Mutations in an antibody Fv modelled against bacterial ribosomal protein bS20

Target, small ribosomal subunit protein bS20: MANTKSAKKSISIYERNRTRNRHYRTTMRSSVSKFLEVLESTSNPEEARAALHHTQKVIALSVSKGVIKKQTSERKVSRLYKHFNRKFSTAGKQAD

Starting Fv: VH: EVQLVESGGGLVQPGGSLRLSCAASGFTFDDVIIHWVRQAPGKGLEWVASILSDLDLIYYADSVKGRFTISADTSKNTAYLQMNSLRAEDTAVYYCARREFFRGMDYWGQGTLVTVSS VL: DIQMTQSPSSLSASVGDRVTITCRASQSIKPRLAWYQQKPGKAPKLLIYSVSTLQSGVPSRFSGSRSGTDFTLTISSLQPEDFATYYCQQYGVSPVTFGQGTKVEIK

The site lay on target helices spanning Arg29 to Ser41 and Lys76 to Lys87, where hydrophobic residues sat among mostly basic neighbours. Binder residues are marked HC (heavy chain) or LC (light chain), numbered sequentially along each chain; unmarked residues are the target's. All structures and outcomes were computed, not measured. Each round was compared with the baseline, the best design so far.

1. HC Asp30 to Phe was combined with HC Leu55 to His. In CDR-H1, the aspartate had paired with Lys82; in CDR-H2, the leucine had nestled among Val32, Leu36, Arg79, Leu80 and His83. The predicted interaction was greatly weakened. No reliable pose emerged, leaving the cause uncertain.

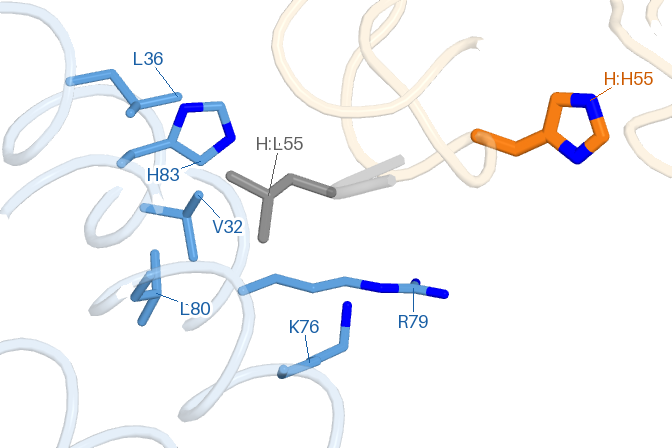
HC Leu55 to His, overlaid on the earlier pose near Val32, Leu36 and His83, with the old side chain gray, the new orange and target residues blue. In every panel, a dashed line is a polar contact in that particular model; the text counts only contacts that most of the models share.

2. HC Asp56 to Gly and HC Leu57 to Pro replaced a salt bridge to Lys76 and contacts with Val32 and Ser33. The pair made predicted binding far worse. The model could not place the Fv confidently; adjacent glycine and proline may have distorted CDR-H2.

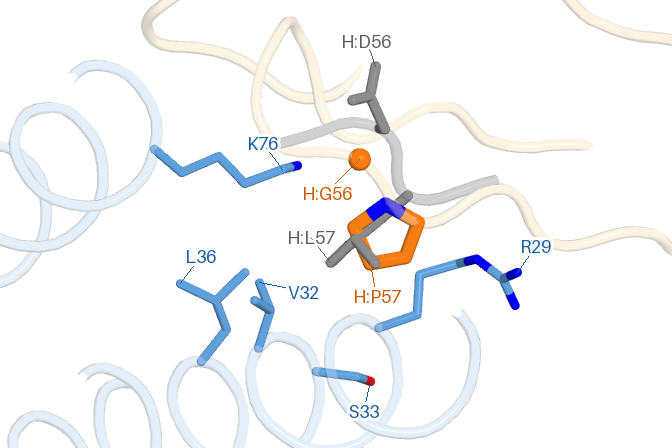
HC Asp56 to Gly and HC Leu57 to Pro, overlaid on the earlier pose near Val32, Ser33 and Lys76.

3. HC Leu55 to Trp, in the hydrophobic patch, accompanied HC Glu100 to Gln, which had grazed Arg86. Predicted binding stayed about level, and neither was kept. Tryptophan met Val32, Ile59, Lys76 and Leu80 but not Leu36 or His83, apparently trading one set of contacts for another.

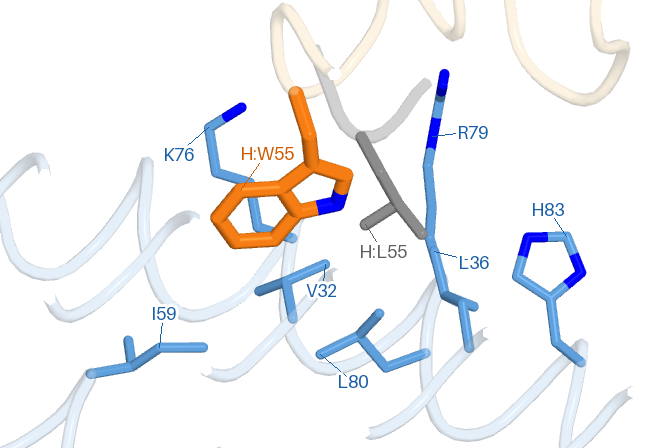
HC Leu55 to Trp with Val32, Ile59, Lys76 and Leu80.

4. HC Asp31 to Val replaced salt bridges to Lys82 and Arg86, while HC Leu55 to Val shortened the patch residue. Binding was predicted to be severely compromised. No dependable pose resulted; lost charge pairing and shorter reach were both plausible causes.

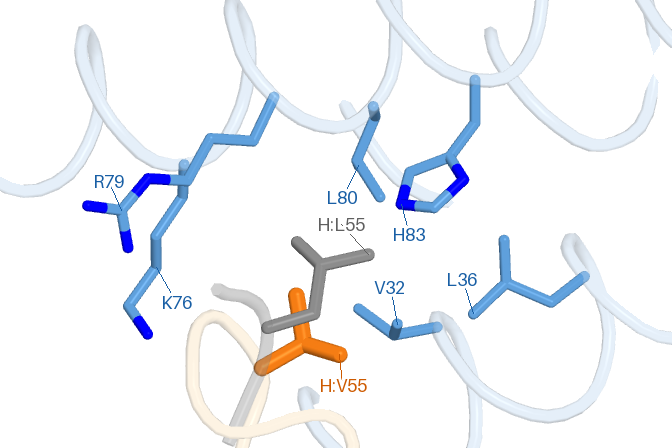
HC Leu55 to Val near Val32, Leu36 and Leu80.

5. HC Phe101 to Leu, in CDR-H3, came with LC Tyr91 to His. The phenylalanine had touched Leu36, Glu40 and His83, and the tyrosine had brushed Glu40. The modelled interaction was strengthened, and both entered the baseline. Leucine retained Glu40 and His83, histidine remained marginal, and LC Arg32 settled against Glu40. These contacts did not clearly explain the gain.

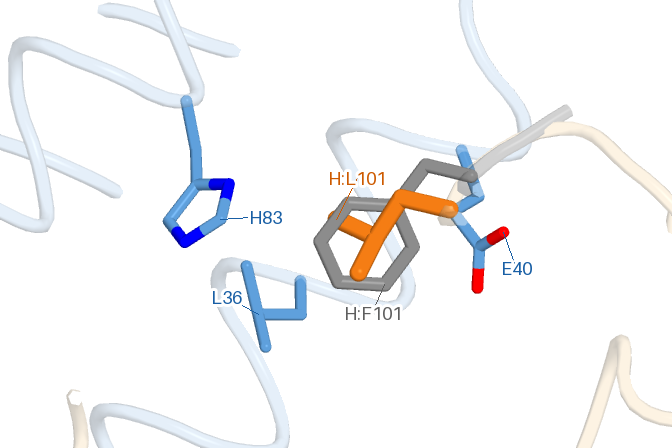
HC Phe101 to Leu with Leu36, Glu40 and His83.

6. HC Leu55 to Phe, in the patch, was paired with HC Leu57 to Ile, whose leucine now touched Arg29, Val32, Ser33 and Leu36. They made predicted binding worse. Neither new residue reached Leu36, and the HC Asp54 bond to His83 and HC Asp56 bridge to Lys76 disappeared, suggesting a poorly seated loop.

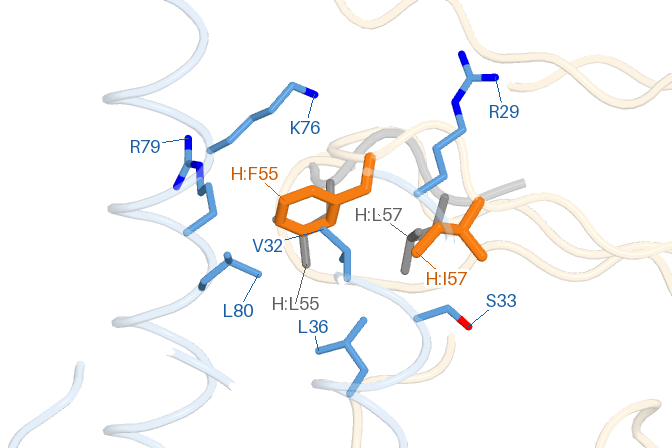
HC Leu55 to Phe and HC Leu57 to Ile with Val32, Ser33, Leu36 and Leu80.

7. HC Leu55 to Gln made the patch residue polar, and LC Ser94 to Leu replaced a hydrogen bond donor to Glu37. Computed binding dropped sharply. Glutamine bonded to the Lys76 backbone but otherwise kept only Val32 and Leu80, while LC Leu94 had no stable partner. Either loss could have mattered.

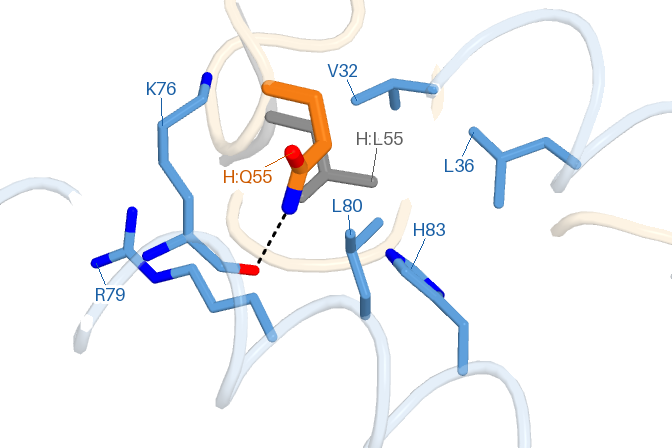
HC Leu55 to Gln with Val32, Lys76 and Leu80.

8. HC Asp54 to Tyr accompanied LC Val93 to Lys. The aspartate had lain against Arg79 and hydrogen-bonded to His83; the valine had skimmed Glu37. Binding was expected to suffer. Tyrosine kept both partners, lysine found none, and HC Leu55 lost Leu36. Removing an acid beside this basic helix may have contributed.

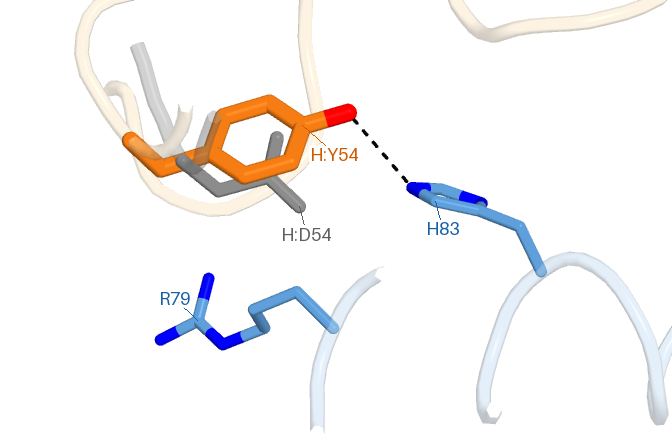
HC Asp54 to Tyr with Arg79 and His83.

9. The mutations were HC Ile58 to Asp, HC Arg99 to His and LC Gly92 to His. Of the originals, only the arginine had a firm contact, a salt bridge to Glu40. The predicted interaction was weakened. HC Asp58 paired with Arg29 and LC His91 bonded to Glu40, but these apparently did not offset the lost bridge.

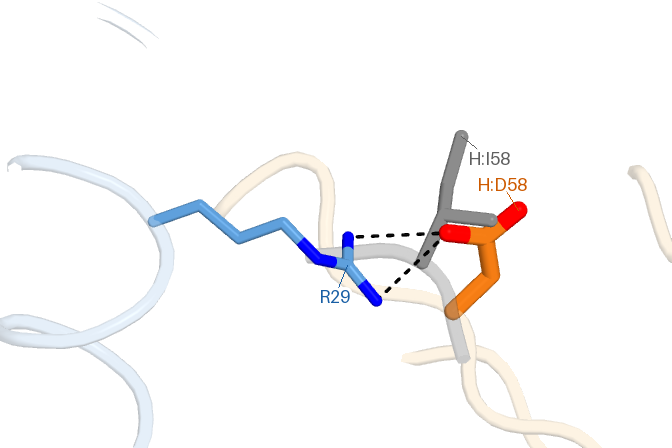
HC Ile58 to Asp with Arg29.

10. HC Leu55 to Phe returned, with HC Asp56 to Asn and LC Pro31 to Thr. The leucine had occupied the patch, the aspartate had bridged to Lys76, and the proline had lacked a steady partner. The set made modelled binding worse. Phenylalanine covered much of the patch, but Leu36, the Lys76 bridge and the HC Asp54 bond to His83 were lost, any of which might have been costly.

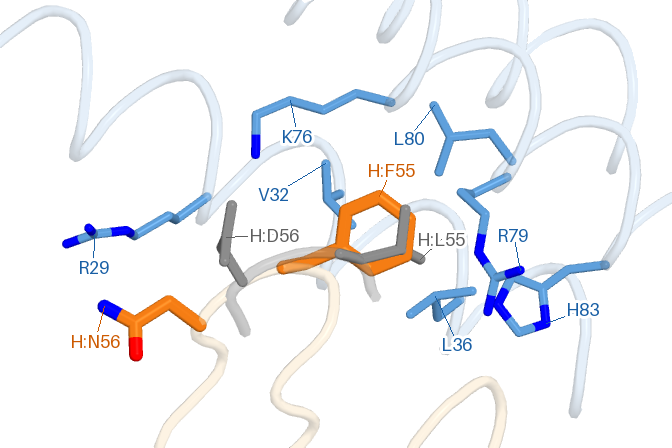
HC Leu55 to Phe and HC Asp56 to Asn with Arg29, Val32, Lys76 and Leu80.

11. HC Asp54 to Glu, beside Arg79 and His83, was combined with HC Leu55 to His in the patch. Predicted binding rose, and both were carried forward. Glutamate kept those partners and added a Lys82 salt bridge, probably through its longer reach. Histidine touched Val32, Leu36 and Arg79 and hydrogen-bonded to His83. Its presence in round 1 too suggested that its effect depended on the accompanying mutation.

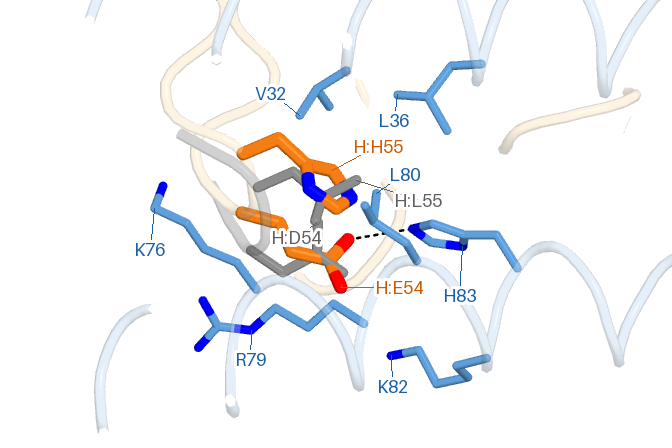
HC Asp54 to Glu and HC Leu55 to His with Arg79, Lys82 and His83.

12. HC Tyr59 to Lys and LC Arg32 to Tyr altered residues that had, respectively, hydrogen-bonded to Ser33 and rested against Glu40 and Ser41. Binding was predicted to be compromised. Lysine paired with Glu37 instead, and the new tyrosine added bonds to Lys87 and the Glu40 backbone. Losing the Ser33 bond may have mattered, but the contacts offered no clear explanation.

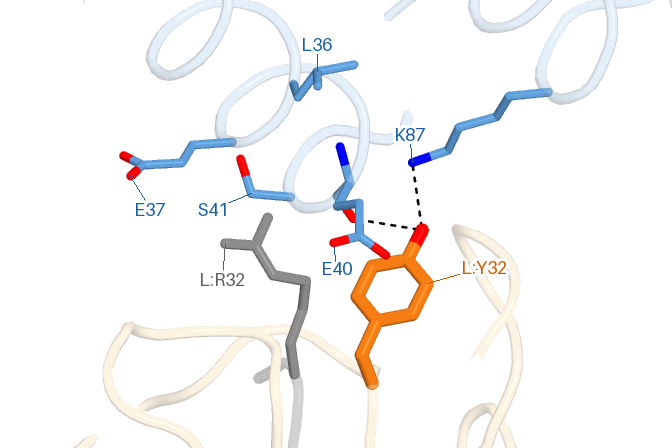
LC Arg32 to Tyr with Glu40, Ser41 and Lys87.

13. HC Phe29 to Ile, HC His55 to Phe and LC Arg32 to Gln were tested together. The first position had no steady contact, the second occupied the patch, and the third bordered Glu40 and Ser41. The computed interaction was strengthened, and all three joined the baseline. Phenylalanine spanned Val32, Leu36, Lys76, Arg79, Leu80 and His83; glutamine bonded to the Glu40 backbone; HC Asp30 and HC Glu54 bridged to Arg79. Unlike in rounds 6 and 10, phenylalanine reached Leu36 with the Lys76 bridge intact, suggesting a better fit, although its contribution was not isolated.

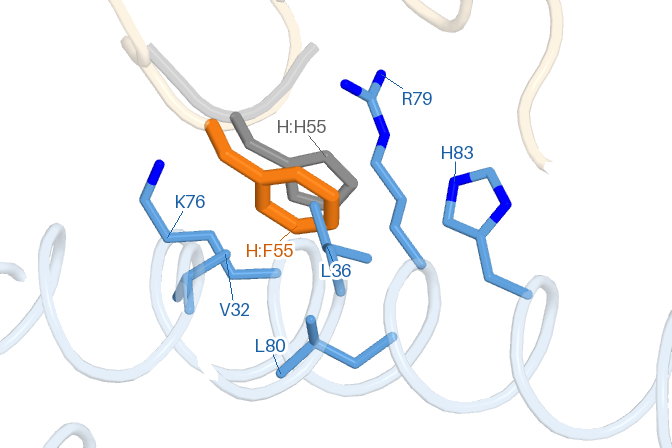
HC His55 to Phe with Val32, Leu36, Lys76, Arg79, Leu80 and His83.

14. HC Arg99 to Glu, HC Phe102 to Met and LC Gly92 to Asp came together. The arginine had bridged to Glu40, the phenylalanine had touched Leu39, Glu40, Arg86 and Lys87, and the glycine had grazed Glu37. They made predicted binding far worse. The bridge vanished, methionine lost Arg86 and the backbone hydrogen bond to Glu40, and LC Asp92 sat near Glu40, probably repelling it.

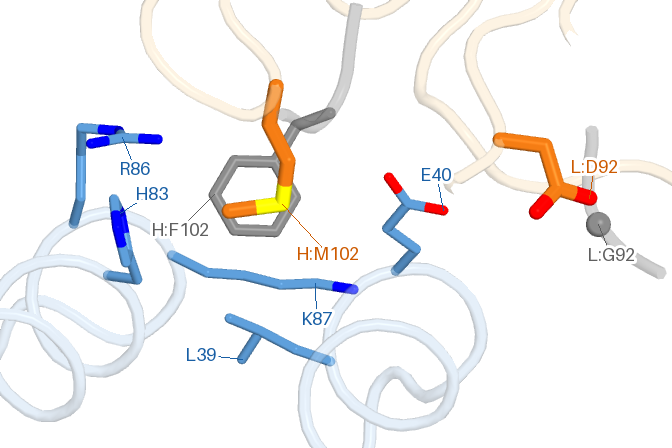
HC Phe102 to Met and LC Gly92 to Asp with Leu39, Glu40 and Lys87.

15. LC Pro31 to Asp and LC Val93 to Arg changed a residue skimming Ser41 and one without steady contact. Modelled binding stayed about level, and the baseline stood. Aspartate found no partner and arginine only brushed Glu37, so both seemed peripheral.

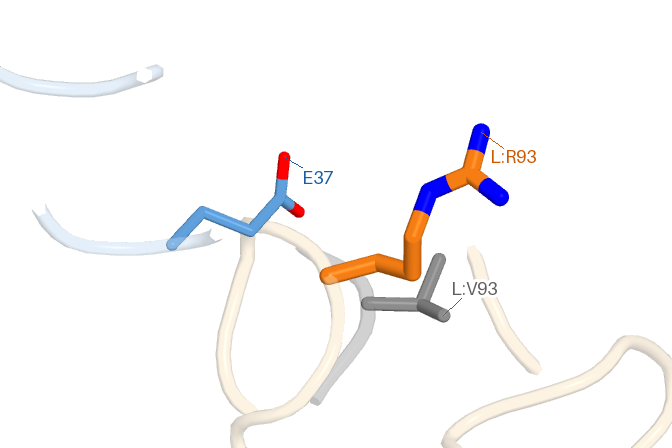
LC Val93 to Arg with Glu37.

16. HC Leu52 to Phe, at the edge of Leu36, accompanied LC Gln32 to Asn, beside Glu40 and Ser41. Binding was expected to be essentially unchanged, and neither was retained. Phenylalanine engaged Leu36, perhaps offsetting lost salt bridges to Arg79 and Lys82; asparagine kept only the Glu40 backbone bond.

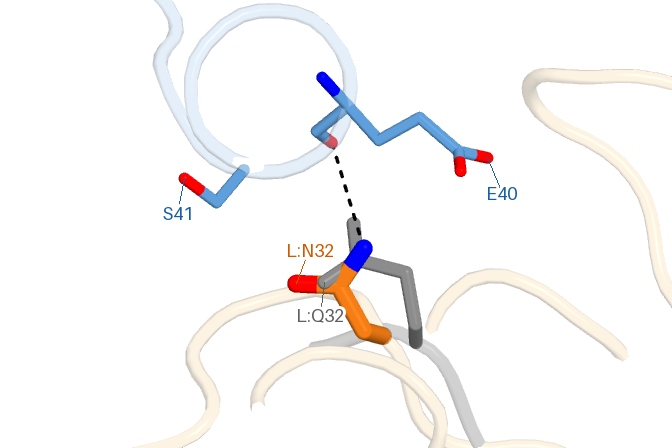
LC Gln32 to Asn with Glu40 and Ser41.

17. HC Asp30 to Tyr replaced a salt bridge to Arg79, and HC Phe102 to Trp enlarged the ring against Leu39, Glu40, Arg86 and Lys87. The predicted interaction was weakened. Tryptophan kept those contacts and bonded to the Leu39 backbone, whereas tyrosine scarcely reached Arg79, making the lost charge the likelier cause.

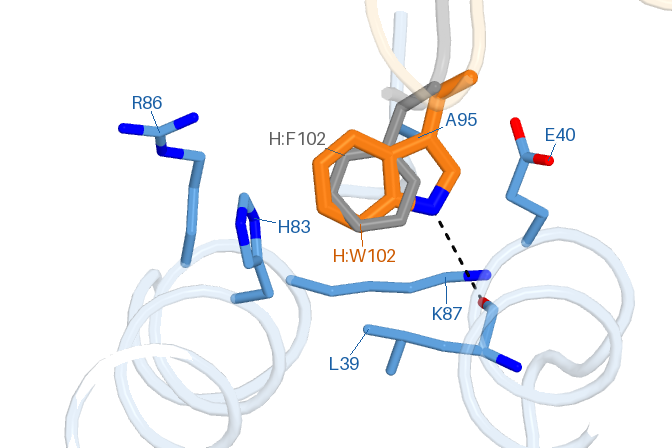
HC Phe102 to Trp with Leu39, Glu40, Arg86 and Lys87.

The best design came from round 13 and was predicted to bind far better than the starting Fv: VH: EVQLVESGGGLVQPGGSLRLSCAASGFTIDDVIIHWVRQAPGKGLEWVASILSEFDLIYYADSVKGRFTISADTSKNTAYLQMNSLRAEDTAVYYCARRELFRGMDYWGQGTLVTVSS VL: DIQMTQSPSSLSASVGDRVTITCRASQSIKPQLAWYQQKPGKAPKLLIYSVSTLQSGVPSRFSGSRSGTDFTLTISSLQPEDFATYYCQQHGVSPVTFGQGTKVEIK

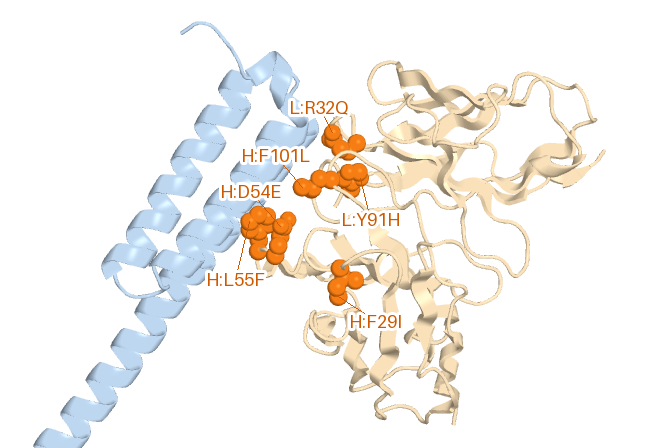
The final complex, target pale blue and binder pale orange, with side chains differing from the start as orange spheres.

The predictions favored acids at HC 30, 31, 54 and 56 facing Lys76, Arg79 and Lys82, around a residue at HC 55 that reached both Val32 and Leu36, in the best case phenylalanine beside HC Glu54. HC Leu57 and HC Tyr59 supplied contacts with Ser33. Around Glu40, they favored a positive HC Arg99, hydrophobic HC Leu101 and HC Phe102, and a hydrogen bond donor such as glutamine at LC 32. Combinations that removed those acids or HC Arg99, put an acid beside Glu40, or placed glycine and proline at HC 56 and 57 fared worse. Because mutations always came in groups, each preference remained an inference.